The target is chloroplastic uroporphyrinogen decarboxylase 1 (HEME1) from Arabidopsis thaliana.

Target sequence: SSSSSDPLLVKAAKGQAISRPPAWMMRQAGRYMAVYQKLAKKHPSFRERSENTDLIVEISLQPWQAFRPDGVIIFSDILTPLPAFGVPFDIEEVKGPVIQSPIRTEEDMKRLHPIDFEKLQFVGDSLKILRREVGEHAAVLGFVGAPWTIATYIVEGGTTRTYTVIKNMCHTAPDVLRALLSHLTKAITEYVVYQVEHGAHCIQIFDSWGGQLTPEMWERWSKPYIEEIIHAVKKRCPDTPIVFYINGNGGLLERMKGTGADVIGLDWTVDMADGRRRLGSEVSVQGNVDPAYLFSPLPALTEEIERVVKCAGPKGHILNLGHGVLVGTPEEAVAHFFETARNLDYQTLFQNHVPAEKAEPELVV

Starting minibinder sequence: SDLTQRLEELFQRLKQLVIEIARLMEEGVSPEEIQRLLDEIEKLFEELENIATQLKKPEWAEDILYTHMYIMQILQKLQSQL

Backbone model:
Amino acid sequence: SSSSSDPLLVKAAKGQAISRPPAWMMRQAGRYMAVYQKLAKKHPSFRERSENTDLIVEISLQPWQAFRPDGVIIFSDILTPLPAFGVPFDIEEVKGPVIQSPIRTEEDMKRLHPIDFEKLQFVGDSLKILRREVGEHAAVLGFVGAPWTIATYIVEGGTTRTYTVIKNMCHTAPDVLRALLSHLTKAITEYVVYQVEHGAHCIQIFDSWGGQLTPEMWERWSKPYIEEIIHAVKKRCPDTPIVFYINGNGGLLERMKGTGADVIGLDWTVDMADGRRRLGSEVSVQGNVDPAYLFSPLPALTEEIERVVKCAGPKGHILNLGHGVLVGTPEEAVAHFFETARNLDYQTLFQNHVPAEKAEPELVV
Amino acid sequence: SDLTQRLEELFQRLKQLVIEIARLMEEGVSPEEIQRLLDEIEKLFEELENIATQLKKPEWAEDILYTHMYIMQILQKLQSQL
């Protein structure tokens, strides 16, 4: 249950009355920061940076130290758990992640096994440290990839812009694909619970490639597995909010609401007022400032932040970008984003008519 | 280095392209302008991938993919205006 000691982000996710929106940014730690670039020069292996507890914690805290966001997400990767259930991957110098033994057949499926948390101790240890370091002031966020998104990597063998192998598999080997997605659903469910047990206040599910499916295909190949994860996690971790985000999700919002997530993350292509109307007041929203505004003059960025917040309303809003931070983003703009968010006051911004101590969910301005 | 400098130049060009696309979305866009943007985007991402290859920096593959995803969302939105 919620309490007065919960972080602001958790309160917003649960639709509670608060005085300002919490803010964090997808990809808030990364190459746009000089401190990250300096660390990456000292530790050039991405696997080391993403799998060494001390480095994970240092990187995760860089945006906290610089900007004081209301959420601190663990520095990790959606592919991190793959070796723990039988899918090793390499990080190649040029291609990025490569899965040398893709899973495309029933025989390939035999390599899968239940998730082995001995291979993921660095995740649990990092979350515990983050919870201790910032948990009095910010929500610690864990995250996972959704089964469809993870399956695209496993079937394709790496990154792709076309998704042709897995899309073809939907038609030529659907029973194998369903079996893979079901296995991933079980593994991801356990991985979510693991992160919560080790310190995460809130979990974001990324279905990064879900927008590459038509809405009908998304309902067939992604939604049921996400629903199962959310249902199982809510039973085991009833106090933990779940945020659900898809890149390119304008055509999917109502379907995303149907998964049972507590918060729907809107991408930047959705008008926030329209998205809020479509989703209604019983679910919270996250987003959705266009990351390109971080390249704009600071007053224009302020105006856009205020517009998005006004459109989202004074309840159930986690301020974020509607995309991850783009490479080349000025640190000054990121600082300004968080300072603007921190200085917002819902009473001033809305001049609302609902008494603070008796606020109920309803549509406002 | 020359490759690092070139990479920075390409990201600045990408930033300029994003700003130009935002302006075109406000002012209206023609099919000819969309085709020009598509051609430039293809050249940009081809060169980005080539530089990432030469620099042997696997984390840049993720940055390139994320940036491509963002650009494709813009193009989808522009095309819906026609």

Every structure described here, and every rise, fall or standstill in binding, is computed rather than measured.

What does the binder mutation K57Y do to binding? Predicted binding is essentially unchanged. Tyrosine replaces a positively charged lysine in a loop, but neither version can be placed reliably on the target, so there are no contacts to compare. The starting design remains the incumbent, the best so far and the base for the next mutation.

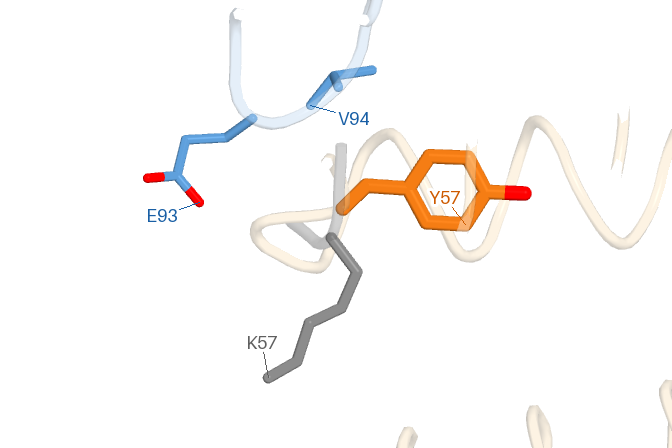
K57Y near target Glu93 and Val94, with the old side chain in gray, the new one in orange and target residues in blue. These views use one predicted model apiece and draw its polar contacts as dashes; the description keeps to bonds found in a majority of the models.

Does a design with K57H and D63I hold the target more tightly? Seemingly not; its predicted grip loosens. It also lacks a dependable pose, so contacts cannot explain the drop. Trading a negative charge for a hydrophobic side chain in binder helix 3 may be costly, but the loop histidine could also be responsible. Neither is kept.

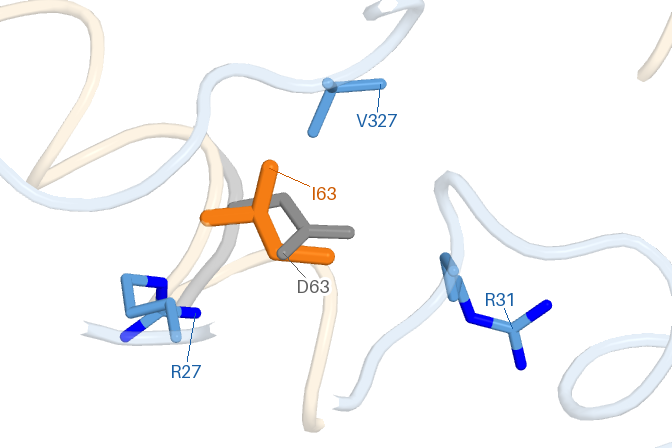
D63I with target Arg27, Arg31 and Val327.

Are K57N and Q73N together predicted to strengthen or weaken binding? Neither; it stays about the same. This design does have contacts to inspect: the backbone of binder Asn57 hydrogen bonds to that of target Glu93, while Asn73 in helix 3 only grazes target Asn247, Gly248, Trp268 and Thr269. Neither new side chain appears to offer much, and the incumbent stays.

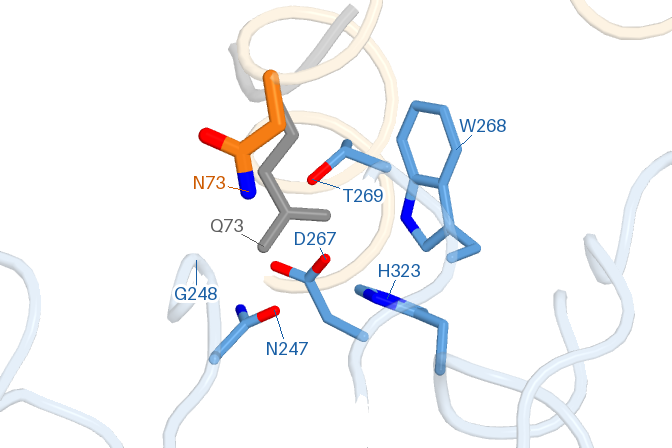
Q73N with target Asn247, Gly248, Trp268 and Thr269.

Can I order K57D with Y66S without worrying about losing binding? By the prediction, yes; binding should improve. Where the incumbent has no settled pose, binder Asp57 now forms a salt bridge with target Arg31. In helix 3, Ser66 hydrogen bonds to target His323 through both backbone and side chain.

Reversing the loop's charge plausibly suits the arginine, and a small serine may let the helix sit closer than tyrosine does. Neither mutation is tested alone, so the credit cannot be divided. Both go into the new incumbent.

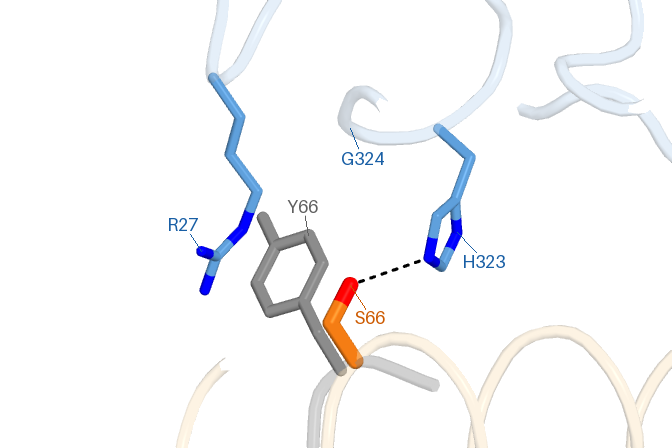
Y66S with target Arg27, His323 and Gly324.

What consequence does W60D have? Predicted binding becomes weaker. Trp60, early in binder helix 3, rests against target Arg31. Aspartate keeps that contact and adds a salt bridge, but binder Asp57 and Glu59 both lose their own bridges to the same arginine. The extra acid probably competes for a partner that is already well served. New backbone hydrogen bonds to target Glu93 and Val94 do not make up the difference, so Trp60 stays.

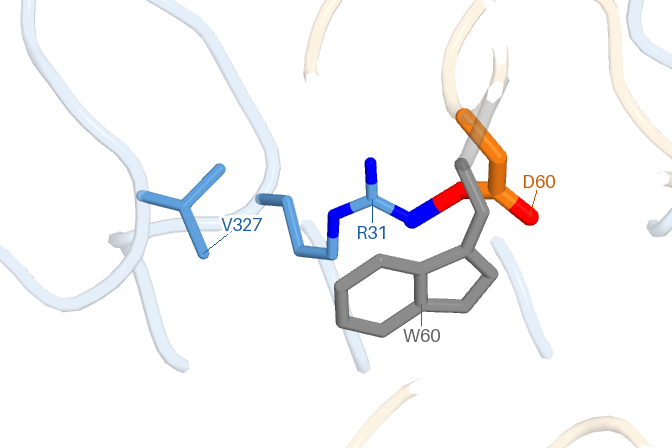
W60D with target Arg31 and Val327.

Does the L65H design hold on more tightly? Apparently not; its modelled hold slackens. Leu65 in binder helix 3 packs against target Thr159 and Trp209, whereas histidine leaves both for target Arg161. That arginine loses its salt bridge with binder Glu49, and binder Ser66 loses its backbone hydrogen bond to target His323. A nonpolar leucine seems the better partner for the tryptophan ring, and it is retained.

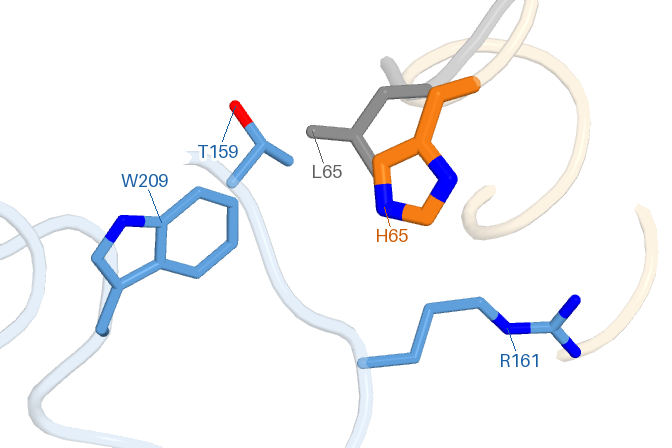
L65H with target Thr159, Arg161 and Trp209.

Is T67W predicted to strengthen or weaken binding? To strengthen it, by a wide margin. Thr67 in binder helix 3 scarcely reaches target Leu326 and Val327. Tryptophan lies against target Phe295 and Leu326 and hydrogen bonds to the backbone of Val327, while binder Gln73 picks up a contact with target Thr269.

The likely reason is that the large indole ring covers a hydrophobic patch that threonine is too short to use, while its NH finds a backbone partner. T67W joins the incumbent.

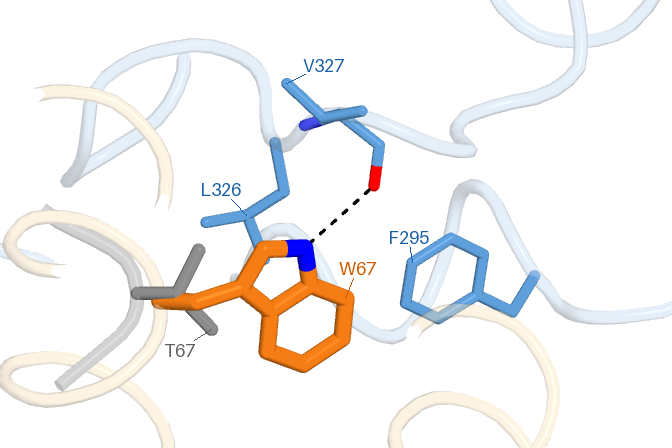
T67W with target Phe295, Leu326 and Val327.

Is A22Y safe to order without losing binding? Yes, binding is expected to hold steady. Ala22 in binder helix 1 makes no lasting contact, while tyrosine hydrogen bonds to target Asp290 and leans on Ala292. However, binder Val18 loses its packing against Ala292, and binder Tyr70 its packing against Asp290. The gains and losses may simply cancel, and the mutation is not carried forward.

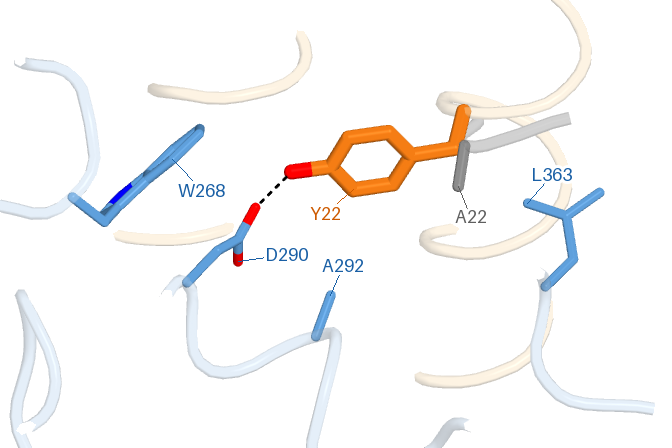
A22Y with target Trp268, Asp290, Ala292 and Leu363.

How does Y70L affect binding? Predicted binding becomes far weaker. Tyr70 in binder helix 3 touches target Trp268, Asp290, Pro291, His323 and Leu326, and hydrogen bonds to Asp290. Leucine keeps the hydrophobic partners but loses Asp290 and His323. The salt bridge from binder Asp63 to target Arg27 also disappears. This partly polar site seems to need tyrosine's reach and hydroxyl, so the incumbent stands.

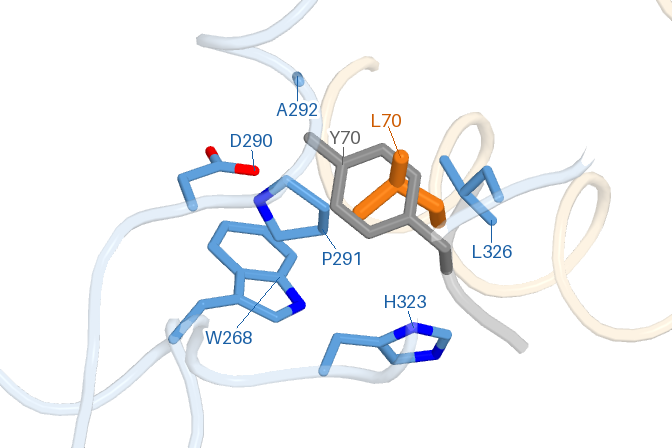
Y70L with target Trp268, Asp290, Pro291, His323 and Leu326.

Does A22H give a tighter hold? Seemingly not; the computed grip stays similar. Unlike alanine, histidine reaches from helix 1 to target Ala292, but binder Met69 loses touch with target Trp209. The small added contact appears too little to yield a net gain, and the incumbent is unchanged.

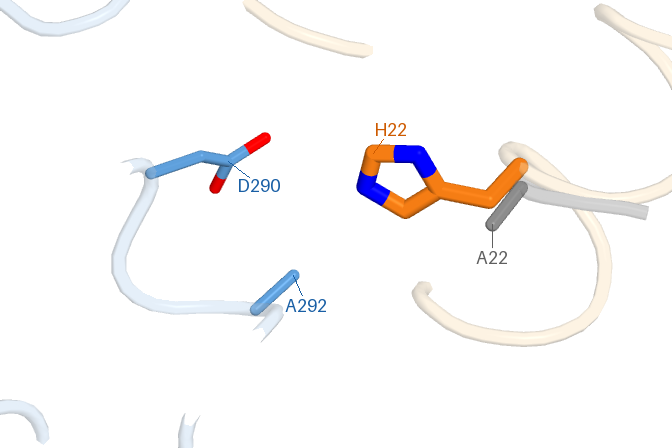
A22H with target Asp290 and Ala292.

Should we expect A22W to strengthen or weaken binding? It is predicted to strengthen it slightly. Tryptophan spans target Ala292 and Tyr293, where alanine holds neither. Ala292 also loses binder Val18 as a partner and gains binder Tyr70. Of the side chains tried at position 22, only tryptophan packs against Tyr293, which may explain its small edge. A22W enters the incumbent.

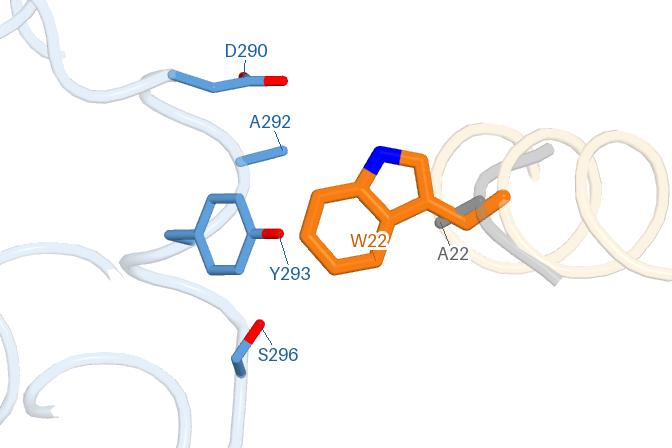
A22W with target Asp290, Ala292, Tyr293 and Ser296.

Can I order F11L without sacrificing binding? Yes, predicted binding stays level. Phe11 in binder helix 1 sits against target Val327, and leucine does the same, suggesting that this contact needs a hydrophobic surface more than an aromatic ring. A new salt bridge from binder Lys56 to target Glu93 brings no clear overall benefit. The incumbent keeps Phe11.

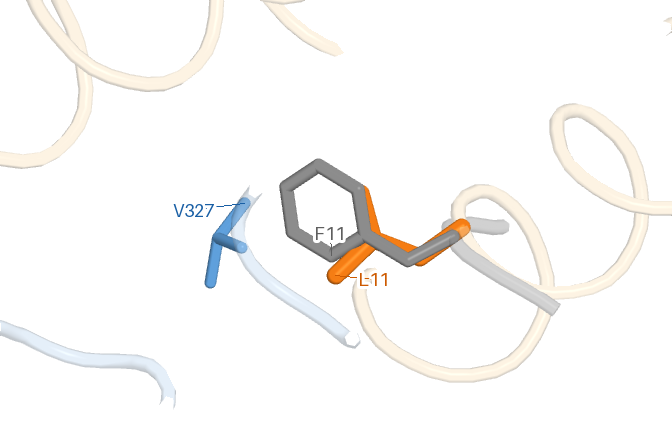
F11L with target Val327.

What happens to binding with Y70I? It is predicted to fall sharply. Isoleucine still meets target Trp268, Pro291, His323 and Leu326, but gives up Ala292 and all contact with Asp290. Along binder helix 3, Ser66 loses its backbone hydrogen bond to target His323, Gln73 its hydrogen bond to target Trp268, and Ile74 its packing against that same ring.

Both leucine and isoleucine forfeit Asp290 and disturb other contacts, which suggests that Tyr70 helps seat the whole helix. The tyrosine stays.

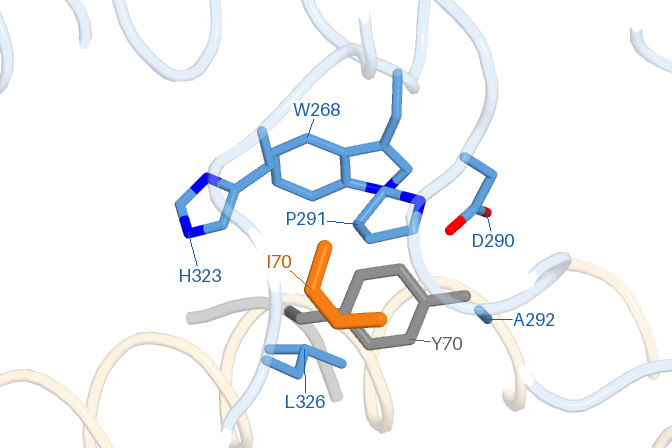
Y70I with target Trp268, Asp290, Pro291, Ala292, His323 and Leu326.

Does the K56N design grip the target more firmly? It seems not; predicted binding drops. Lys56 in the binder's loop lies against target Glu93. Asparagine keeps that contact, adds a hydrogen bond to it and reaches target Val94, while binder Trp22 slips off target Ala292. Losing a positive charge beside a glutamate may matter, but the local contacts do not clearly explain the result. The mutation is dropped.

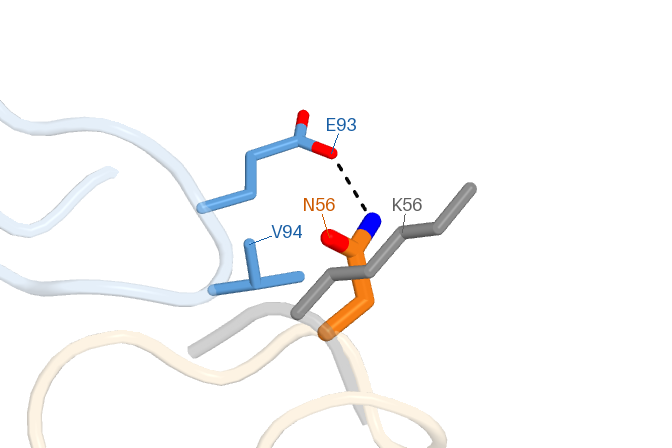
K56N with target Glu93 and Val94.

The best design overall carries K57D, Y66S, T67W and A22W. It has a confidently modelled interface and is predicted to bind far better than the start.

Final sequence: SDLTQRLEELFQRLKQLVIEIWRLMEEGVSPEEIQRLLDEIEKLFEELENIATQLKDPEWAEDILSWHMYIMQILQKLQSQL

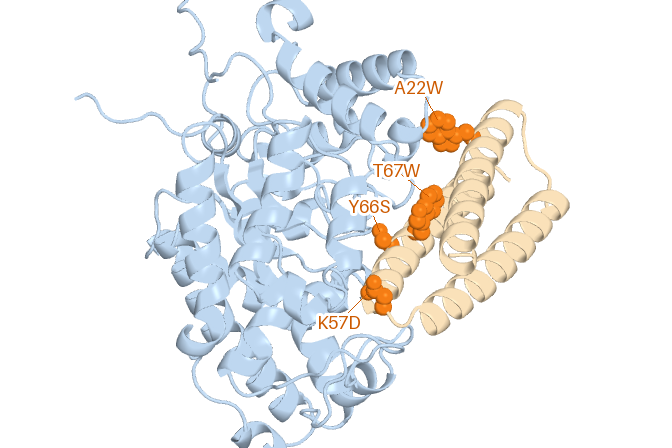
The whole final complex, with the target in pale blue, the binder in pale orange and the side chains changed by A22W, K57D, Y66S and T67W as orange spheres.

So what does this target want from a binder? The predictions favor an interface carried by helix 3, with large aromatics that can also hydrogen bond: Trp67 against target Phe295, Leu326 and the Val327 backbone, and Tyr70 reaching target Asp290. Beside them, they favor a nonpolar Leu65 against target Trp209. A small, polar Ser66 at target His323 and an acidic Asp57 at target Arg31 are favored as a pair.

In the final model, binder Glu59 and Asp63 also meet the target's cluster of Arg27, Arg31 and Arg49, with binder Trp60 supplying packing against Arg31. Helix 1 appears to play a smaller part: tryptophan at position 22 adds a little, and position 11 accepts either phenylalanine or leucine.

The predictions argue against a branched aliphatic residue at binder position 70, histidine at 65, asparagine in place of Lys56, and another acid at 60, where target Arg31 already has acidic partners.